Target, a barstar family protein from an unclassified Streptomyces (possibly one domain of it): MVDRLPVDEVAPESGLLYVARLDGRRMGDRDGVFARFQEELRLPDYFGWNWDALIDCLRDLRWLGAERCLLVVEHAEALLADHPGERAELLETLERLSAGSAGGAGRGRVPLRVVLLAD

Starting minibinder, 90 residues: FPYVPMRSRGRWEGVDAYVQAEDDDYYLYLQLRNRKTGRIVYFIQRTRRPFTPEELRQIEEFVSELVNDEDIDLEELFLIILRFIDRLRR

This is the structural model for those sequences.
């Protein structure tokens, strides 16, 4: 009985893309952000529930077992809407991580691309 | 007069679409094949409710009929698929 993602059904020469969908309406404060990221990206049990810990996880992602990760933030206008300082810092961080992955510096790490959607 | 399809198929074709349960969640797997290179990719998306057999069929058909070029970014392709899935489930 194996309780893991069925990624072991993927052929060896196949590509695997993991998609995480985050609802900005459920991320109005820090706790909501950490909870949604932990849930949707399956952050490991050692995730420390702080910004530095989140960023470290986003630079890693190897537990997903995927070749690439696509992070889609839906209703992005609601993300930390009443916390503009934290909102600005998180968005800047996500943009840097997404741009850095495009630069091909992902030795042993899972490249992350971030898309922000407003509805 | 030989029959010619009205629309050419896209660079990527849908090979399979299925759902697998794990704990309290469901994971949609889309298996795509690059028609030119034969490369296979899997898109995995977490969802709170399963897809019905009809929804899976419609997703596979949509991907198989989607016109795209050989240089399309796979992430962009999945965003197109994701928007279709959202319209389907409304």

The site centres on a target strand that pairs with the binder's third strand: binder Ile40, Tyr42 and Ile44 make backbone hydrogen bonds along target Gly15, Leu17 and Val19. The binder's second helix covers a hydrophobic patch formed by target Leu17, Val19, Leu70 and Val72. Salt bridges surround this core, involving target Arg21, Glu39, Glu40, Arg42, Glu67 and Arg113.

All structures and effects on binding described here are computed predictions, not measurements. Each mutant is compared with the parent, meaning the best design so far, and its changes are carried forward only if it improves on that parent.

The first change, p.Phe1Leu, is predicted to be neutral. Binder position 1 lies in a terminal loop, where neither phenylalanine nor leucine keeps a steady contact with the target. The modelled binder shifts its position, but with no net benefit.

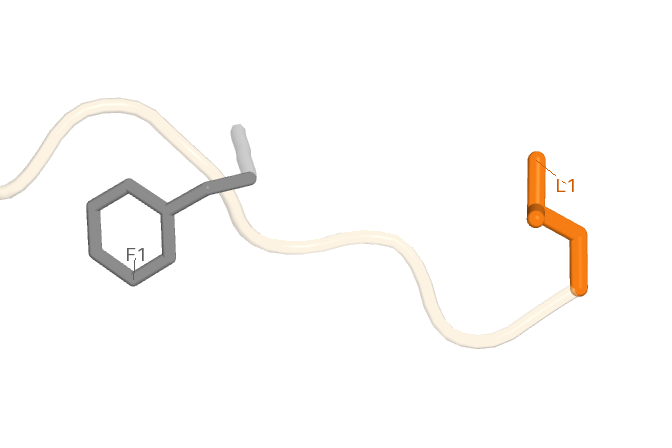
The p.Phe1Leu change, with the old binder laid onto the new pose, the old side chain gray and the new one orange; target residues, blue in close-ups, are too distant to be drawn. These views use one predicted model apiece and draw its polar contacts as dashes; the text follows the consensus of the predictions, so the two can differ.

In the second helix, p.Phe78Met is predicted to be tolerated, without a gain. The aromatic ring rests against target Leu17 and Val19, whereas the flexible methionine reaches target Leu70 as the binder shifts. One hydrophobic contact appears to substitute for another, and the parent stays the same.

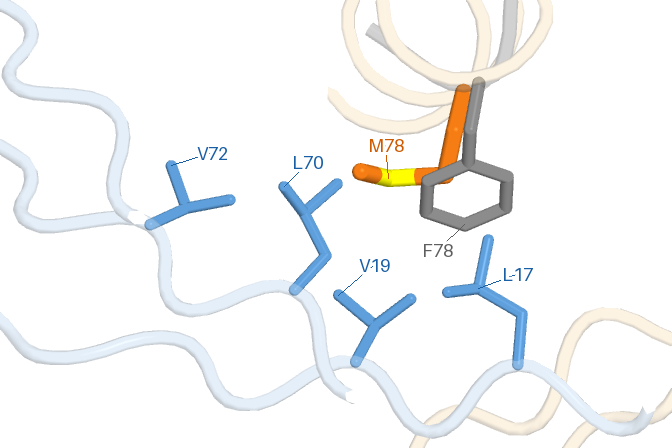
Binder p.Phe78Met with target Leu17, Val19, Leu70 and Val72.

With p.Glu75Arg, predicted affinity falls. The parent's glutamate, also in the second helix, lies against target Leu70 and Arg113, while the mutant cannot be placed reliably on the target. Repulsion between the new arginine and target Arg113 is a plausible cause, though it is inferred from the parent's structure alone.

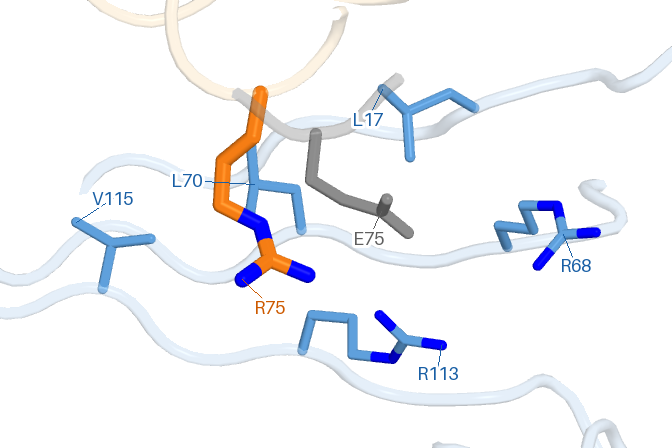
Binder p.Glu75Arg with target Leu17, Arg68, Leu70, Arg113 and Val115.

The change p.Glu22Leu leaves predicted affinity about where it was. This first-strand position gives up a salt bridge to target Arg42 and makes a nonpolar contact with target Val7. Either the two interactions are of similar value or neither contributes much.

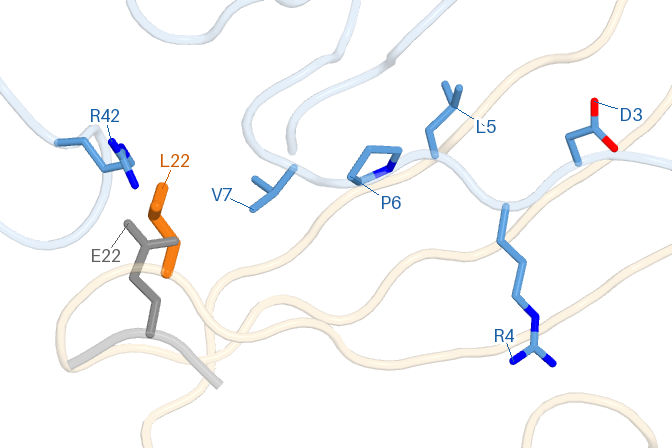
Binder p.Glu22Leu with target Asp3 through Val7 and Arg42.

Combining p.Glu22Leu with p.Gln45Lys is predicted to be deleterious. In the parent, Gln45 on the third strand touches target Arg21, so a lysine would bring two positive charges together. Since the leucine alone is tolerated, suspicion falls on the lysine or on the combination, but the mutant's placement is too uncertain to show new contacts.

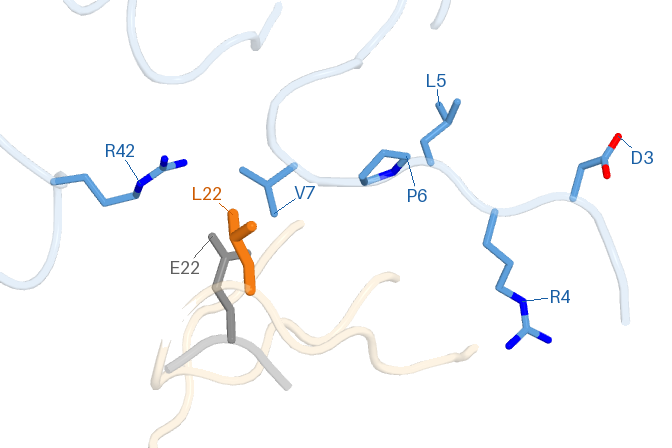
The p.Glu22Leu change of this double mutant, with target Asp3 through Val7 and Arg42.

The mutant p.Glu22Val is predicted to bind about as well as the parent. Valine loses the salt bridge to target Arg42 and finds no lasting contact in its place. Because nothing at this position compensates, the result suggests that the bridge contributes little, as is common for ion pairs exposed to water.

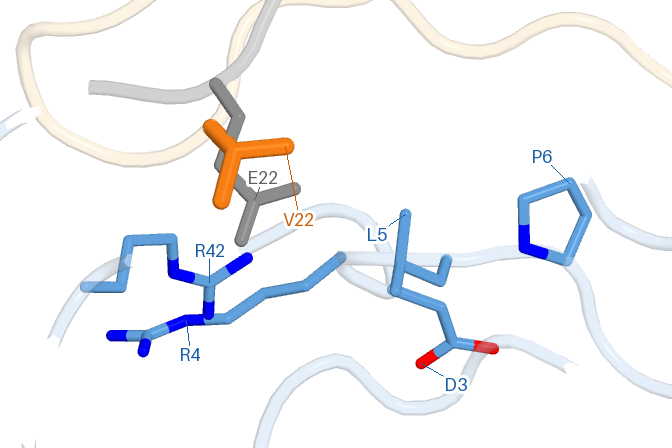
Binder p.Glu22Val with target Asp3 through Pro6 and Arg42.

Back in the second helix, p.Leu79Lys is predicted to destabilize the complex. The parent's leucine sits against target Val72 in the hydrophobic patch, and the mutant has no well-defined binding arrangement. A lysine here would probably have to shed water from its charged tip with no acidic partner to repay the cost.

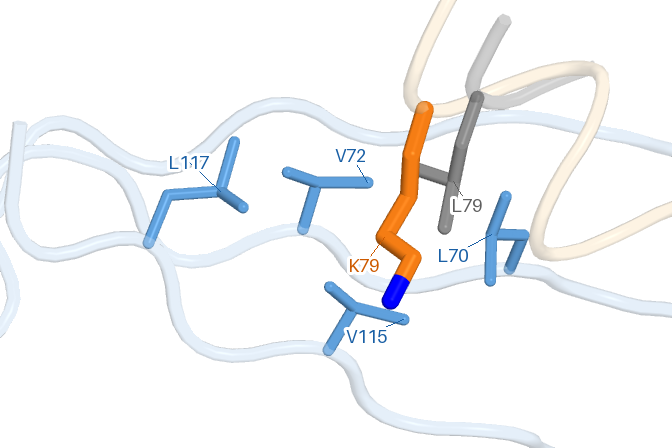
Binder p.Leu79Lys with target Leu70, Val72, Val115 and Leu117.

On the third strand, p.Ile44Trp is predicted to be damaging. Binder Ile44 contacts target Leu16 while its backbone hydrogen-bonds to target Leu17 and Val19. No dependable structure of the mutant complex emerges, but the large, rigid indole may be hard to fit where the two strands must stay close.

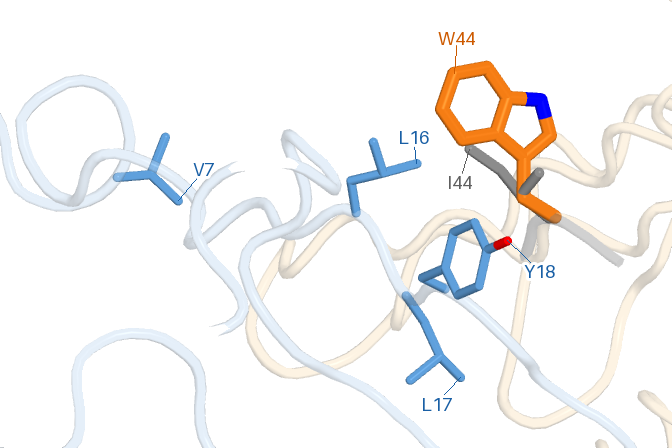
Binder p.Ile44Trp with target Val7, Leu16, Leu17 and Tyr18.

The change p.Leu82Ile is predicted to be neutral. Both isomers lean from the second helix onto target Arg21, whose long side chain offers nonpolar surface as well as charge. The position of the branch seems to matter little, and the starting design remains the parent.

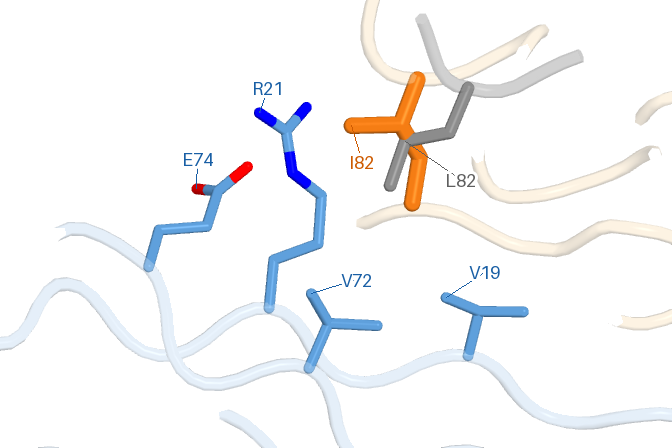
Binder p.Leu82Ile with target Val19, Arg21, Val72 and Glu74.

A mutant carrying p.Tyr27Phe and p.Tyr42Thr is predicted to bind better. On the second strand, binder Tyr27 donates or accepts a hydrogen bond with target Arg42; phenylalanine, lacking the hydroxyl, instead lies against target Tyr18 and Arg42. Binder Thr42 keeps the backbone bonds to target Gly15 and Leu17 and the contact with target Leu16, while the binder as a whole shifts. The ring may now be better seated, and a small, beta-branched threonine suits a strand, but neither change can be credited alone. Both are carried forward in the new parent.

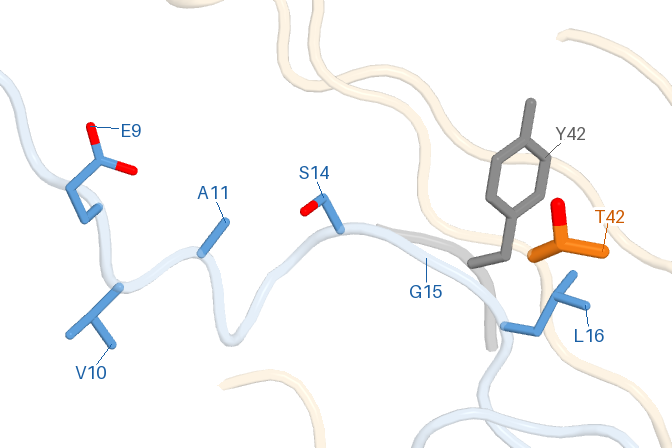
The p.Tyr42Thr change of this double mutant, with target Glu9, Val10, Ala11, Ser14, Gly15 and Leu16.

When p.Phe78Met is made in this parent, predicted affinity rises. Here the phenylalanine only grazes target Leu70, whereas methionine settles against both target Val19 and Leu70. The same change is neutral in the starting design, so the binder's shifted position has probably created a fit that favors a flexible chain. A change can thus be worth retesting once its surroundings move. Met78 joins the parent.

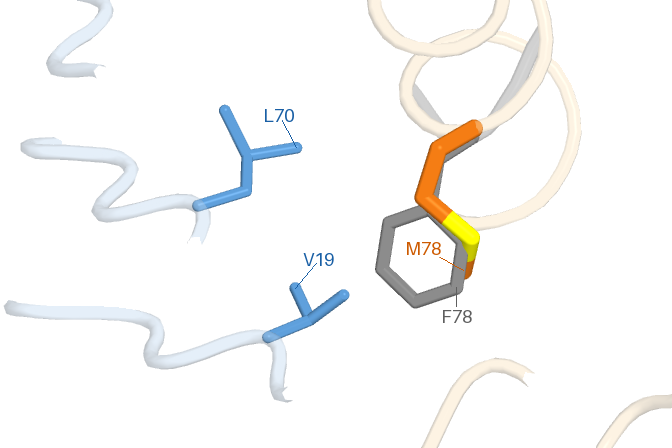
Binder p.Phe78Met with target Val19 and Leu70.

Together, p.Lys36Pro and p.Thr42Asn are predicted to be strongly deleterious. Binder position 36 is in a loop and has no stable target contact with either residue. Asn42 preserves the backbone pairing but loses the contact with target Leu16, and binder Arg46 no longer rests against target Glu40. Asparagine is more polar than threonine and less suited to strands, while proline could distort the loop, so either change might be responsible.

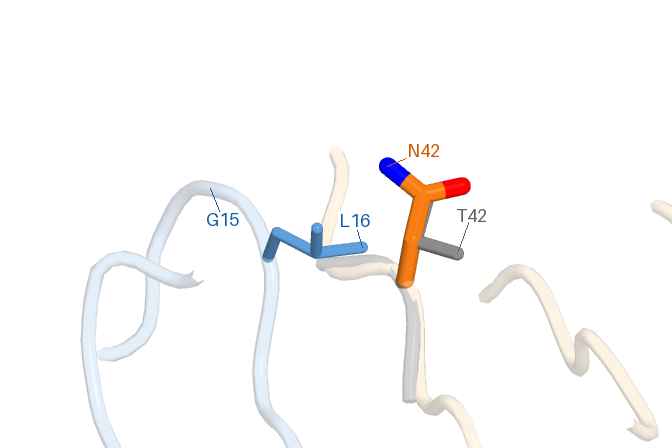
The p.Thr42Asn change of this double mutant, with target Gly15 and Leu16.

With p.Phe27Leu, predicted affinity falls sharply. Leucine loses the ring's contact with target Tyr18 and only brushes target Arg42. Contacts gained elsewhere, with target Leu17 and Val115, do not make up for this. Hydrophobicity alone appears insufficient at binder position 27: a broad aromatic face probably spans the tyrosine and arginine as leucine cannot.

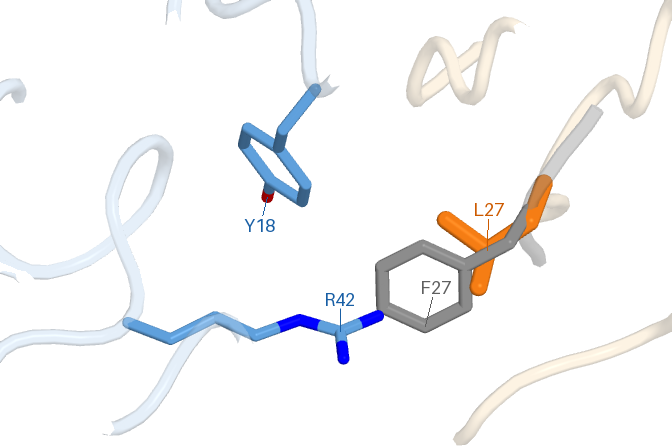
Binder p.Phe27Leu with target Tyr18 and Arg42.

The change p.Glu22Tyr is predicted to be tolerated, with no advantage. The salt bridge to target Arg42 gives way to a glancing contact with the same residue. As with leucine and valine, removing this charge seems to cost little, and the parent keeps its glutamate.

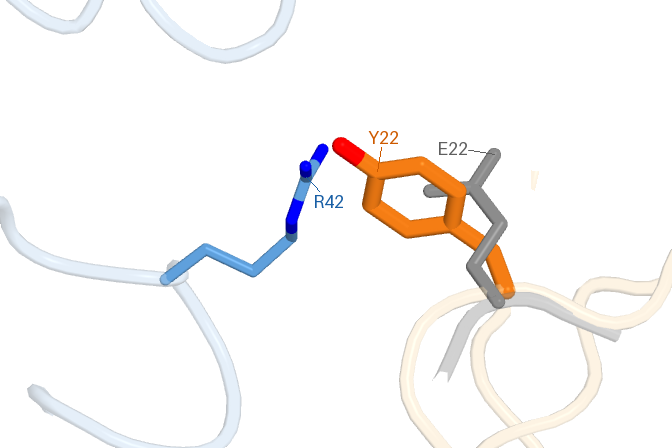
Binder p.Glu22Tyr with target Arg42.

At the start of the second helix, p.Leu74Glu is predicted to be advantageous. Leucine makes only marginal contact with target Glu13 and Arg68, while glutamate forms a salt bridge with that arginine. Nearby, binder Phe43 moves from target Leu17 to Val19, and binder Met78 does the reverse. The likely gain comes from replacing an underused hydrophobic group at a charged rim with a complementary charge. This mutant becomes the parent.

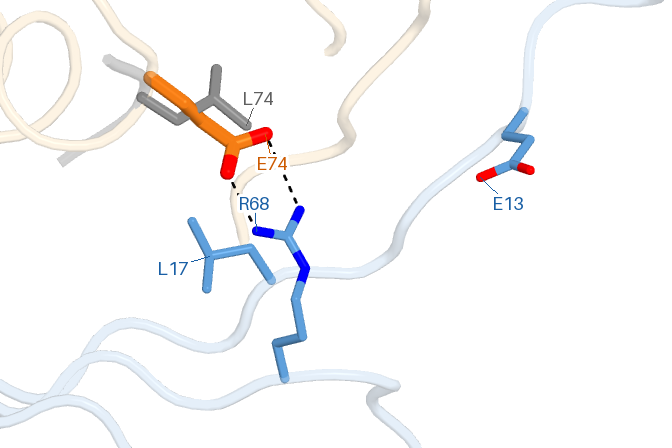
Binder p.Leu74Glu with target Glu13, Leu17 and Arg68.

Farther along that helix, p.Asp86Leu is predicted to destabilize the complex severely. Binder Asp86 forms a salt bridge with target Arg21, although it also lies near the like charge of target Glu74. Leucine would remove both interactions, and the mutant cannot be docked with confidence. The bridge apparently matters much more than any repulsion that is relieved.

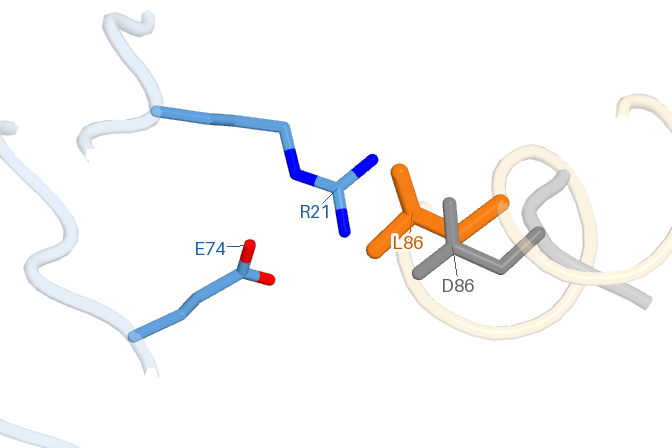
Binder p.Asp86Leu, laid onto the parent's pose, with target Arg21 and Glu74.

The double mutant p.Glu22Asp with p.Thr42Met is predicted to bind far worse. The shorter aspartate hardly reaches target Arg42, while methionine retains both the backbone bonds and the contact with target Leu16. These contacts do not explain so large a drop. The tolerance of binder position 22 in single mutants points toward the loss of threonine, but that change is not tested alone.

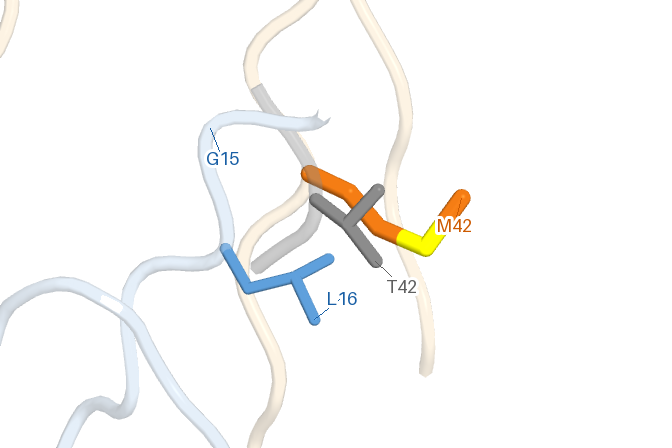
The p.Thr42Met change of this double mutant, with target Gly15 and Leu16.

On the third strand, p.Ile44Lys is predicted to be beneficial. Like isoleucine in this parent, lysine contacts target Leu16 and Tyr18 and keeps the backbone bonds to target Leu17 and Val19. It also brings a positive charge near target Arg42, so its own contacts do not account for the gain. Elsewhere, binder Tyr29 now meets target Leu16, and binder Met78 and Leu82 meet target Val19. A slender, flexible chain may let the interface close more snugly than isoleucine or tryptophan does. Lys44 is carried forward.

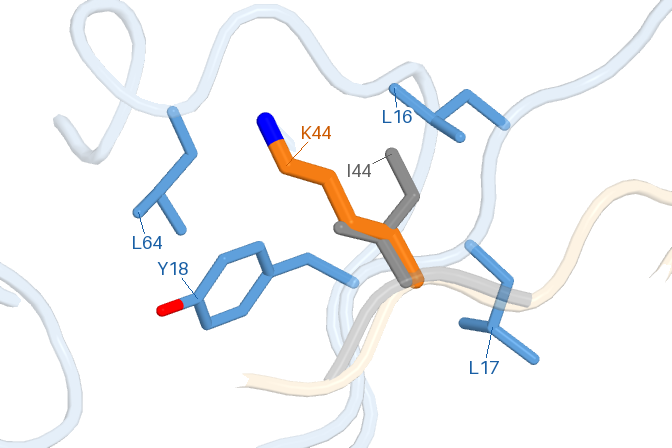
Binder p.Ile44Lys with target Leu16, Leu17, Tyr18 and Leu64.

The reversion p.Glu74Leu is predicted to be damaging. The salt bridge to target Arg68 disappears, leaving leucine in faint contact with target Leu17 and Arg68. Binder Glu75 gains contacts with target Leu70 and Arg113, but binder Asp25 loses a bridge to target Arg42, and binder Tyr29 and Leu82 part from target Leu16 and Val19, respectively. Glutamate is thus favored over leucine in two backgrounds, and it stays.

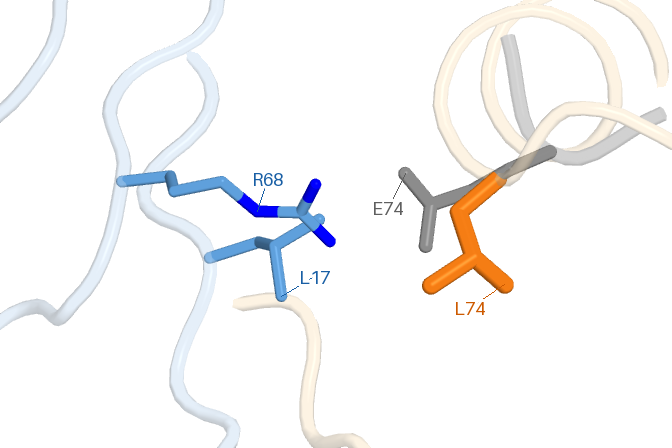
Binder p.Glu74Leu with target Leu17 and Arg68.

The best design overall carries p.Tyr27Phe, p.Tyr42Thr, p.Ile44Lys, p.Leu74Glu and p.Phe78Met. It is predicted to bind far better than the starting design, and its interface is modelled with confidence.

Final sequence: FPYVPMRSRGRWEGVDAYVQAEDDDYFLYLQLRNRKTGRIVTFKQRTRRPFTPEELRQIEEFVSELVNDEDIDEEELMLIILRFIDRLRR

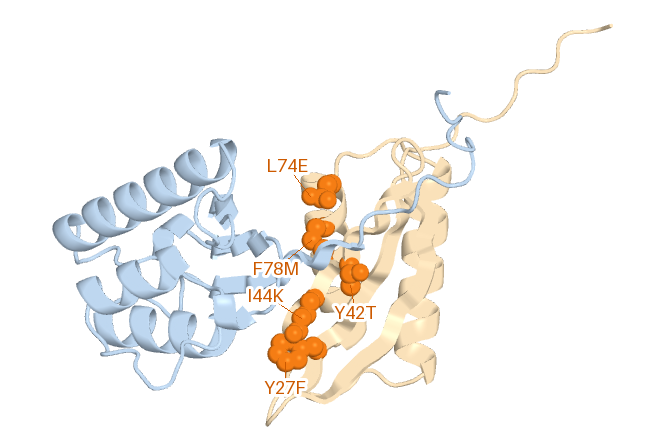
The whole final complex, with the target pale blue, the binder pale orange and the side chains that differ from the start as orange spheres.

Against this target, the predictions favor a binder strand that pairs with the backbone of target Gly15, Leu17 and Val19. On that strand they favor lysine at binder position 44 and threonine at 42, although the evidence for threonine comes only from double mutants. Beside it, binder position 27 needs an aromatic ring, with phenylalanine covering target Tyr18 and Arg42.

On the binder's helix, they favor hydrophobic side chains at the centre: Met78 over target Val19 and Leu70, Leu79 against target Val72, and leucine or isoleucine at 82. Around these belong acids facing the target's arginines, with binder Glu74, Glu75 and Asp86 meeting target Arg68, Arg113 and Arg21, respectively. Binder positions 1 and 22 tolerate the single changes tried.

The predictions disfavor leucine at binder position 27, tryptophan at 44, a positive charge at 75 or 79 and possibly at 45, and leucine in place of the acids at 74 or 86.